# Changing a minibinder against a methylated-DNA-[protein]-cysteine S-methyltransferase DNA binding domain

The target is a protein from Pseudomonadota that contains a methylated-DNA-[protein]-cysteine S-methyltransferase DNA binding domain.

Target sequence: MADDARERIWRTVGRIPAGQVATYGQVAREAGLGRRARMVGRALRSLPAGSGVPWHRVVNARGEISLPAGSDSAKEQRRRLETEGVIFREGRIDLAKCRWRPSLDELLWGPPVL

The starting minibinder has 75 residues: SDEETVRRAQRRIAHIFRKLVEEGKGDALKATAKAIRRKVQKRLNLKPEQMEELLRFLDRVAREAEEEAERRARQ

In silico complex, binder last:
Amino acid sequence: MADDARERIWRTVGRIPAGQVATYGQVAREAGLGRRARMVGRALRSLPAGSGVPWHRVVNARGEISLPAGSDSAKEQRRRLETEGVIFREGRIDLAKCRWRPSLDELLWGPPVL
Amino acid sequence: SDEETVRRAQRRIAHIFRKLVEEGKGDALKATAKAIRRKVQKRLNLKPEQMEELLRFLDRVAREAEEEAERRARQ
Repeated sequence: MADDARERIWRTVGRIPAGQVATYGQVAREAGLGRRARMVGRALRSLPAGSGVPWHRVVNARGEISLPAGSDSAKEQRRRLETEGVIFREGRIDLAKCRWRPSLDELLWGPPVL
Repeated sequence: SDEETVRRAQRRIAHIFRKLVEEGKGDALKATAKAIRRKVQKRLNLKPEQMEELLRFLDRVAREAEEEAERRARQ
């Protein structure tokens, strides 16, 4: 994975506000990577410890955590999202309520991501 | 610098239109181009030549996006 693509993904994820989520496909499109959703997953797994990038705000297209059920990482992701006010119903988030929708001003003038 | 400002705006504009086409929002392209034109003219303090360059770029990208959206709608 090219360093530029990884950095663009990290910056994009850093822009997701608390209490909102994005899908892997959405992050790929926002990062200028088209339909390369798998690159997003790989980039998030390569995050340095303590980076502050809110990887927990990225979920799959069904509004589910993609990490293995019961894993420490899946539990931590759910915990962080619940702390931010995101509600799970039978393991799913209501994307209509929680999906990140950057405005035109944010897309044009928004600050660089982390 | 003015040159860096133009390049950043160009990259952001290209991204916005690519996103709209990929999301199947071809019907929003004209309105979005109008909104971007107003916003860049209001906010960016560019020399006239550089503003003209940026607006020409916007028009080109918007037209290319319309053509691509039409191609996708026929498939």

The site on the target combines a helix bearing Arg29 and Glu30, a leucine-rich helical stretch from Leu104 to Trp109, and the loops that follow each. Every structure here is a computed model, and every binding outcome is a prediction rather than a measurement. Each step is compared with the working design, the best one up to that point.

## Step 1: I16L and I36K

Binder Ile16, in helix 1, rests against target Leu104, Leu107 and Leu108, while binder Ile36, in helix 2, meets Leu104 and Leu108. Would a variant with I16L and I36K be preferred over the starting design?

No, the starting design is predicted to bind far better. The variant cannot be placed reliably on the target. A charged lysine among leucines is probably costly, but this step cannot separate the two changes.

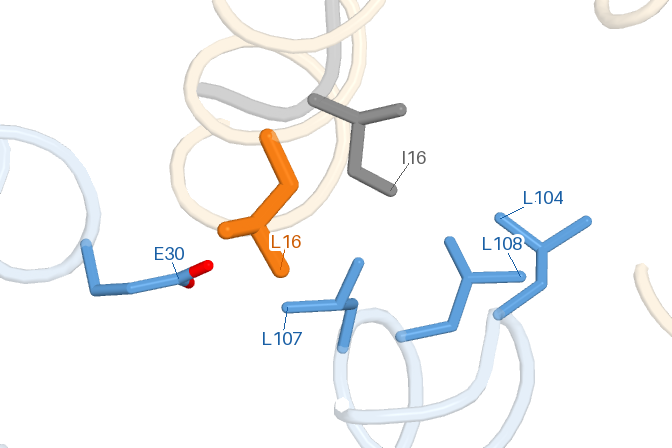
I16L near target Glu30, Leu104, Leu107 and Leu108, with the old side chain gray, the new one orange and target residues blue. In every panel, a dashed line is a polar contact in that particular model; the text follows the consensus of the predictions, so the two can differ.

## Step 2: I36F

What does I36F do to the strength of the complex, given that binder Ile36 lies against target Leu104 and Leu108?

It weakens the predicted complex greatly, leaving no dependable binding arrangement. Phenylalanine is still hydrophobic, so the likely trouble is fitting its broad, rigid ring against the leucines.

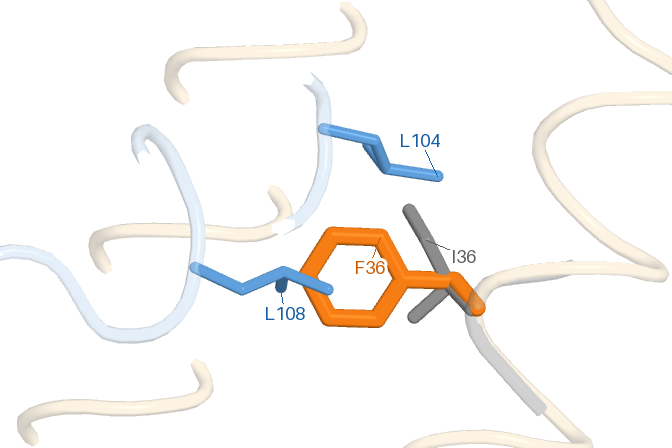
I36F beside target Leu104 and Leu108.

## Step 3: I36W

Would I36W, replacing the same isoleucine against target Leu104 and Leu108, be expected to raise or lower binding?

Lower it, most likely, and by a lot. The model again finds no convincing placement. Both aromatic replacements fare badly, suggesting that this spot only has room for a compact side chain.

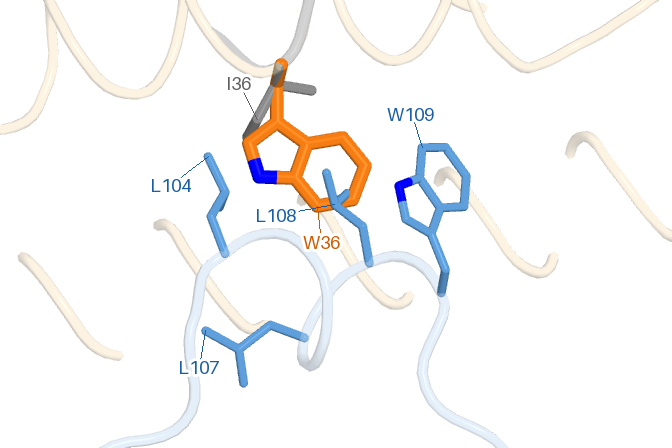
I36W with target Leu104, Leu107, Leu108 and Trp109.

## Step 4: R12S and H15D

In helix 1, binder Arg12 hydrogen-bonds to the backbone of target Leu107, Leu108 and Gly110 and leans on Leu108. Binder His15 touches target Glu30 and hydrogen-bonds to its backbone. Would R12S with H15D be preferred for engaging the target?

No, predicted binding is far better for the working design. The variant's contacts are uncertain. Serine may be too short to reach the backbone, and aspartate may repel target Glu30; either could be responsible.

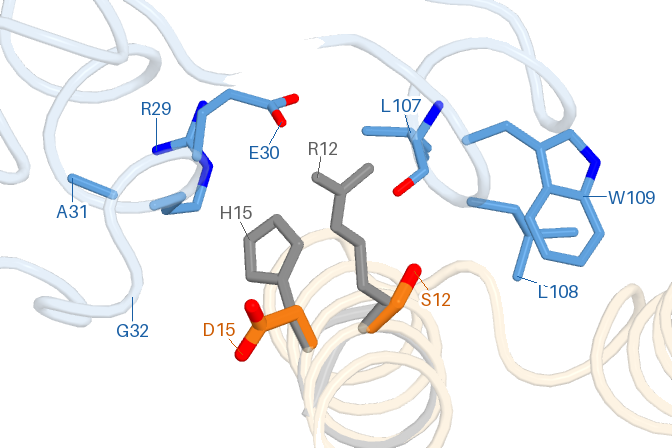
R12S and H15D near target Arg29, Glu30, Leu107, Leu108 and Trp109.

## Step 5: R12G

What does R12G alone do to the complex, where binder Arg12 reaches the backbone of target Leu107, Leu108 and Gly110?

It weakens predicted binding, and no clear pose emerges. Glycine has no side chain to donate hydrogen bonds, and its flexibility may also loosen helix 1.

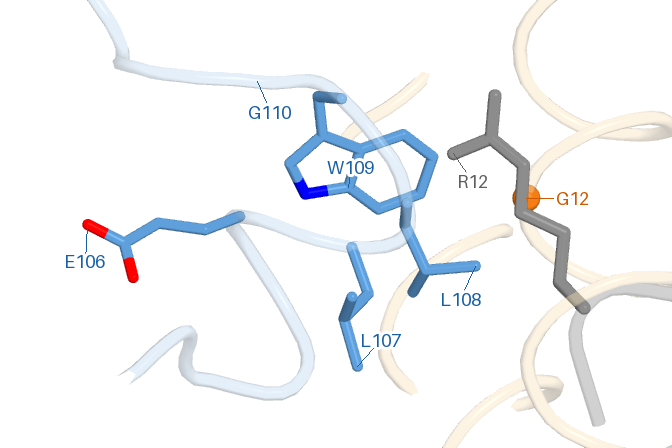
R12G beside target residues Glu106 through Gly110.

## Step 6: K30E

Binder Lys30 sits in helix 2 with no lasting target contact. Would K30E be expected to raise or lower binding?

Raise it, most likely, so K30E enters the working design. The new glutamate makes no lasting contact either, so contacts do not explain the gain. A shift in the binder's overall charge or helix stability is possible.

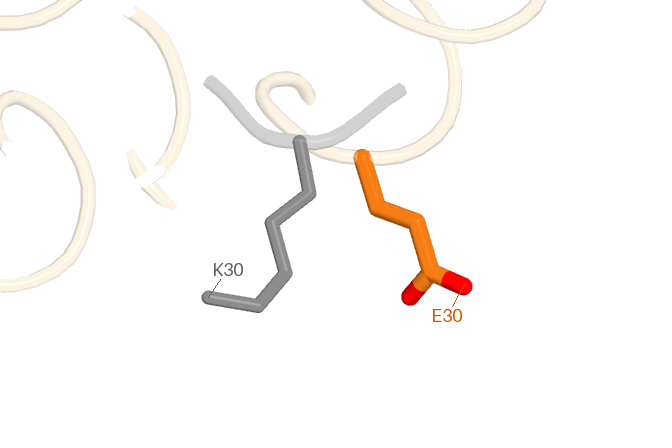
K30E on the binder, with no target residue near enough to draw.

## Step 7: R43V

Binder Arg43, at the end of helix 2, lies against target Trp109. Would the R43V variant be preferred over the working design?

No, the working design is predicted to bind much better. The variant has no trustworthy placement. A long, flexible side chain can stretch along the tryptophan ring, which short, branched valine probably cannot do.

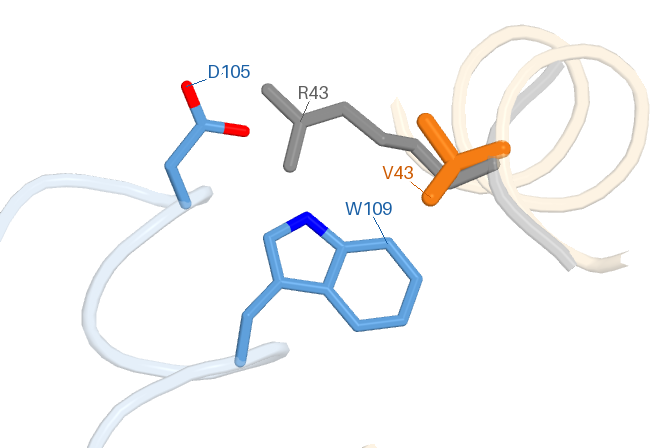
R43V near target Asp105 and Trp109.

## Step 8: E23D

In the working design, binder Glu23 in helix 1 forms a salt bridge with target Arg29, close to the like charge of target Glu30. What does E23D do to the strength of the complex?

It weakens it in the prediction. Binder Asp23 holds no steady contact, although binder Lys39 gains packing against target Asp105. Aspartate keeps the charge but is one carbon shorter, so lost reach is the likely cause.

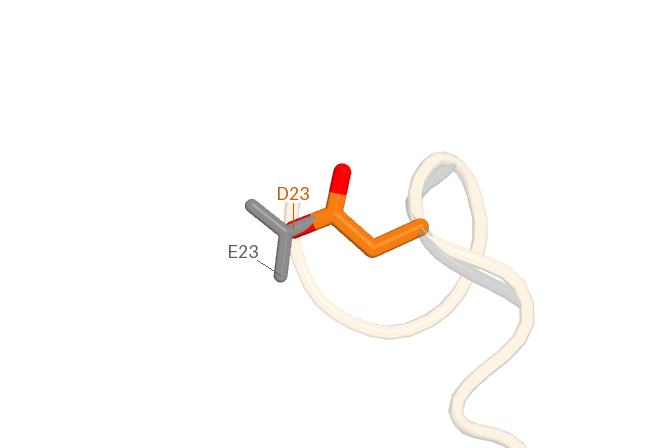
E23D on the binder, with no target residue close enough to show.

## Step 9: F17L

Binder Phe17, in helix 1, has no consistent contact with the target. Would F17L be expected to raise or lower binding?

Neither; it would likely leave binding about the same, and Phe17 stays. Leucine does not engage the target either, which may be why the swap is tolerated.

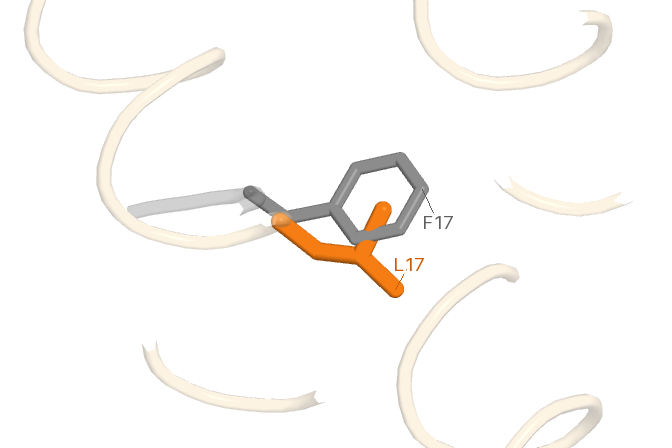
F17L on the binder, with no target residue within drawing range.

## Step 10: K19L

Binder Lys19, in helix 1, touches target Glu30 and Leu107 and forms a salt bridge with that glutamate. Would the K19L variant be preferred?

Yes, it is predicted to bind better, and K19L is carried forward. Leucine gives up the salt bridge but nestles against target Arg29 as well as Glu30 and Leu107. Elsewhere, binder Lys25 comes near the like charge of target Arg99. The carbon stems of charged residues offer hydrophobic surface, and a medium-sized aliphatic side chain seems to fit it well here.

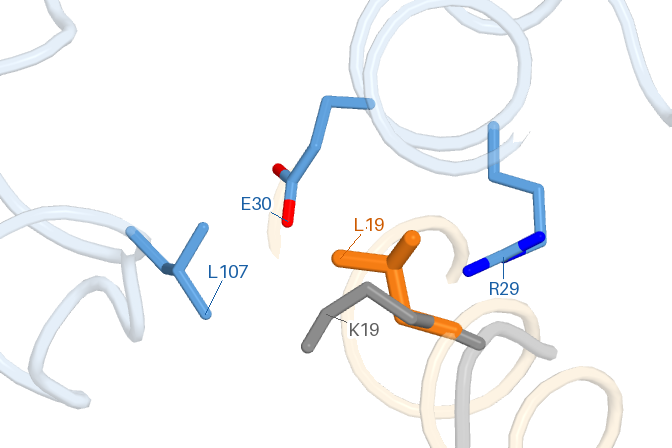
K19L among target Arg29, Glu30 and Leu107.

## Step 11: I16P

Binder Ile16 contacts target Leu104, Leu107 and Leu108. What does I16P do to the strength of the complex?

It weakens the modelled complex severely, and the binder's position becomes uncertain. Proline lacks the backbone NH that a helix uses for hydrogen bonding, so it probably distorts helix 1 at the center of the interface.

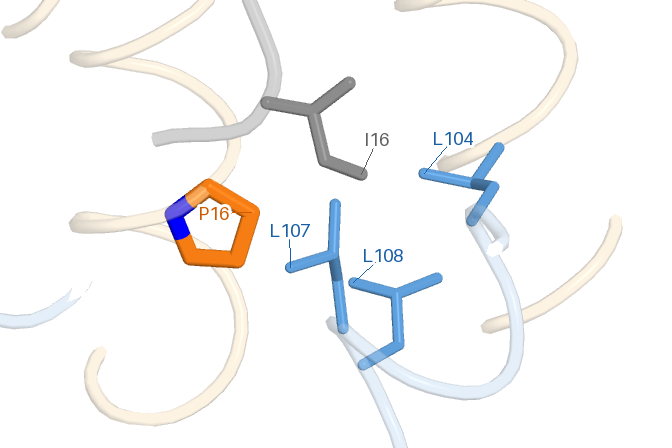
I16P facing target Leu104, Leu107 and Leu108.

## Step 12: R12N and L20I

Binder Arg12 still touches target Leu108 and bonds to the backbone of Leu107, Leu108 and Gly110. Binder Leu20, also in helix 1, has no steady target contact. Would R12N with L20I be expected to raise or lower binding?

Raise it, most likely, and both changes join the working design. Asn12 keeps those contacts and adds target Pro112, while Ile20 stays off the interface. Binder Arg8 and Arg11 now meet Pro112 too, and Arg8 bonds to the target Gly110 backbone. Binder His15 loses its packing with target Leu114, and binder Lys25 is no longer near target Arg99.

The shorter asparagine may let the target's tail settle against helix 1, though neither change is tested alone.

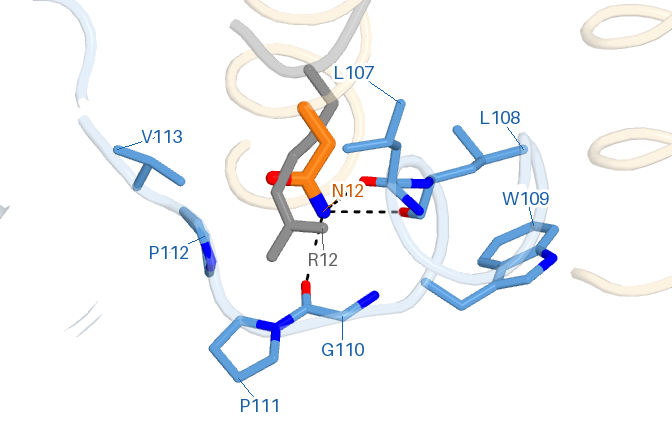
R12N alongside target residues Leu107 through Val113.

## Step 13: L19G and K39H

Binder Leu19 touches target Arg29, Glu30 and Leu107. Binder Lys39, in helix 2, lies across target Leu104 and Leu108 and forms a salt bridge with Asp105. Would L19G with K39H be preferred?

No, the working design is expected to bind far better. No reliable complex emerges. Glycine offers no side chain for packing, and histidine, shorter than lysine and mostly uncharged, probably forfeits the salt bridge. Their shares of the loss are unknown.

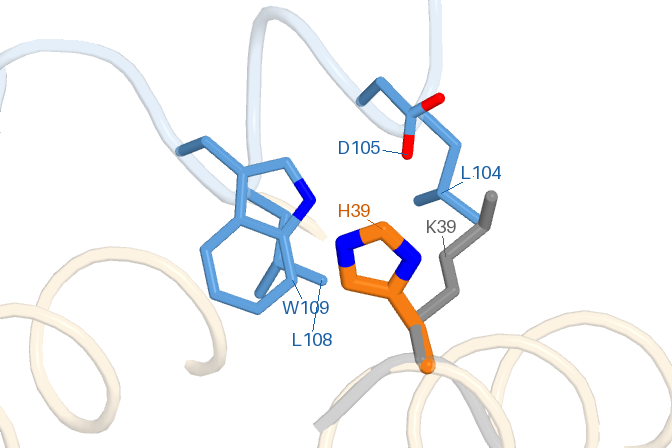
K39H near target Leu104, Asp105, Leu108 and Trp109.

## Step 14: I16M

What does I16M do to the complex, with binder Ile16 seated against target Leu104, Leu107 and Leu108?

It weakens predicted binding sharply. Methionine touches all three leucines, but its neighbors shift. Binder Asn12, His15 and Leu19 lose packing with target Pro112, Glu30 and Arg29, respectively, while binder Arg8, Asn12 and His15 gain it with target Gly110, Leu107 and Leu114. The longer side chain may alter how the whole helix sits.

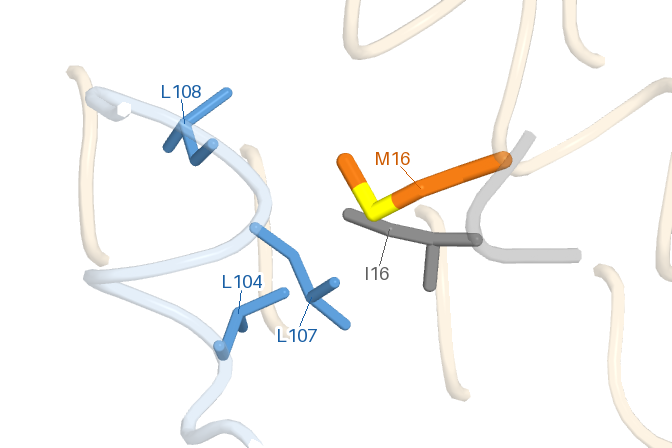
I16M against target Leu104, Leu107 and Leu108.

## Step 15: L19F

Binder Leu19 spans target Arg29, Glu30 and Leu107. Would L19F be expected to raise or lower binding?

Lower it considerably, most likely. Phenylalanine keeps the first two contacts but misses Leu107. Binder Arg8 and Arg11 lose their hydrogen bonds to the target's tail, and binder Asn12 leaves target Pro112. The ring seems too bulky to sit where leucine does.

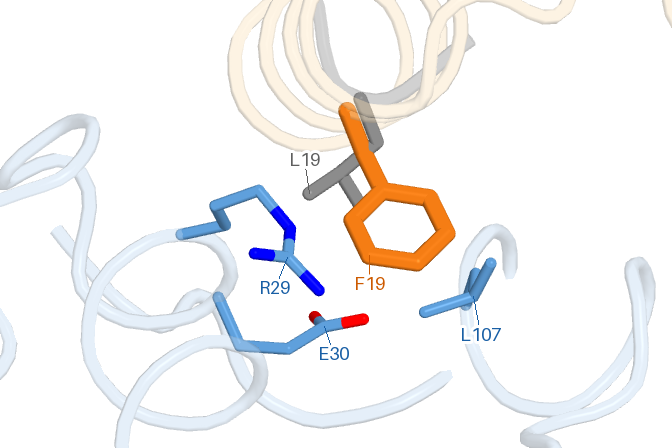
L19F with target Arg29, Glu30 and Leu107.

## Step 16: I16L

Would I16L on its own be preferred, given binder Ile16's contacts with target Leu104, Leu107 and Leu108?

No, computed binding is far better with isoleucine. Binder Leu16 misses target Leu108, and binder Leu19 loses target Leu107. Target Leu114 gains packing from binder His15 but loses its hydrogen bond from Arg11. Leucine and isoleucine differ only in branching, so shape appears decisive, and this change may have contributed in step 1.

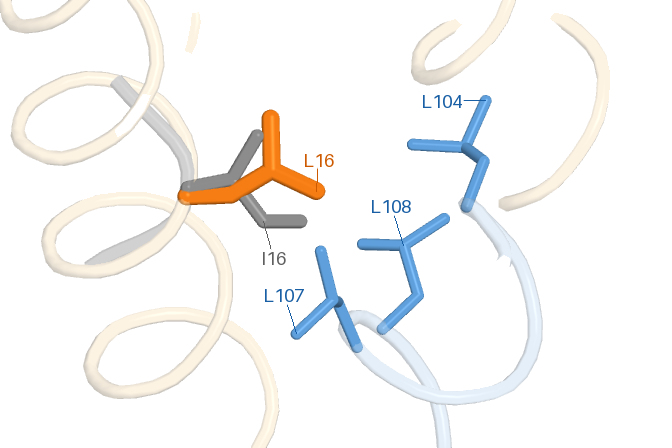
I16L beside target Leu104, Leu107 and Leu108.

## Step 17: E22K

Binder Glu22, in helix 1, only grazes target Arg29 and Gly34. What does E22K do to the strength of the complex?

It greatly weakens the predicted complex. Lysine makes no steady contact, binder Arg11 and His15 lose hydrogen bonds to target Leu114 and Glu30, and binder Asn12 parts from target Pro112. The glutamate's faint contacts hardly explain so large a loss, but a positive charge may be repelled by nearby target arginines.

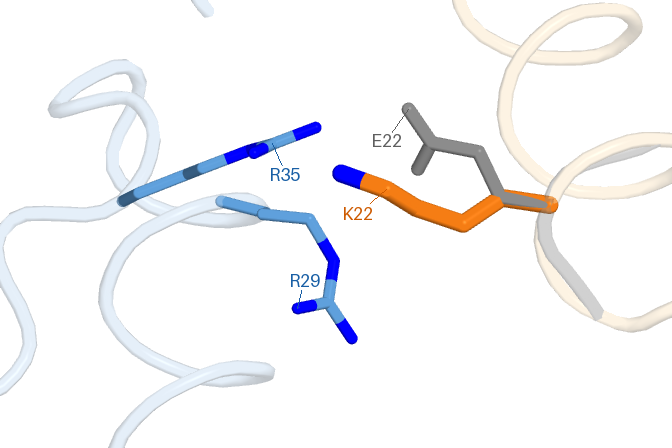
E22K near target Arg29 and Arg35.

## Step 18: R11Q and R43Q

Binder Arg11, in helix 1, touches target Pro112 and bonds to the Leu114 backbone, while binder Arg43 rests on target Trp109. Would R11Q with R43Q be expected to raise or lower binding?

Neither; binding would likely stay about the same, so the working design is kept. Gln11 retains only the Pro112 contact, which binder Asn12 loses. Gln43 both lies against Trp109 and hydrogen-bonds to it. The changes may each be harmless, or they may offset one another.

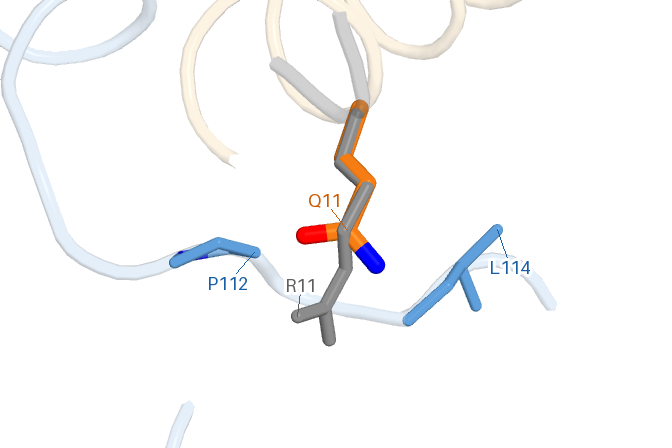
R11Q next to target Pro112 and Leu114.

## The resulting design

The best design carries R12N, K19L, L20I and K30E, and it is predicted to bind far better than the start, with a confidently modelled interface.

Final sequence: SDEETVRRAQRNIAHIFRLIVEEGKGDALEATAKAIRRKVQKRLNLKPEQMEELLRFLDRVAREAEEEAERRARQ

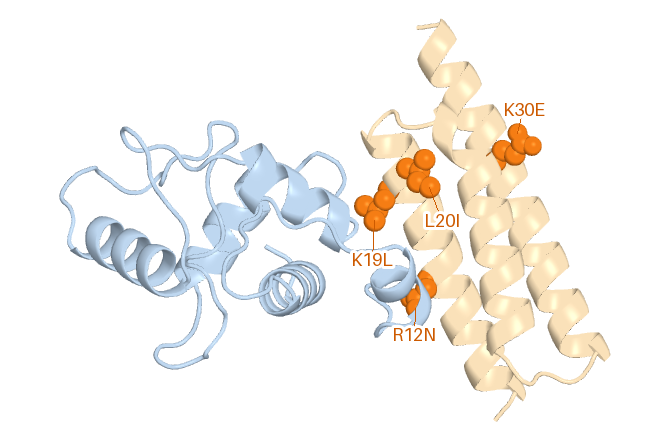
The whole final complex, with the target pale blue, the binder pale orange and side chains that differ from the start as orange spheres.

## What does this target want from a binder?

The predictions favor closely fitted aliphatic side chains against the target's leucines: isoleucine at binder positions 16 and 36, and leucine at 19, which also covers target Arg29 and Glu30.

Around that center, they favor hydrogen bonds to the target backbone from binder Arg8, Asn12 and His15. Binder Glu23 and Lys39 supply salt bridges to target Arg29 and Asp105. Long polar side chains, arginine or glutamine, suit binder positions 11 and 43, with 43 joining binder Leu44 against target Trp109. Away from the interface, glutamate is favored over lysine at binder position 30.

They disfavor aromatic rings at binder positions 19 and 36, and proline, methionine or even leucine at 16. Glycine at 12, valine at 43, aspartate at 23 and lysine at 22 also lower predicted binding. Matching a residue's chemical class appears insufficient here, since its length and branching must fit as well.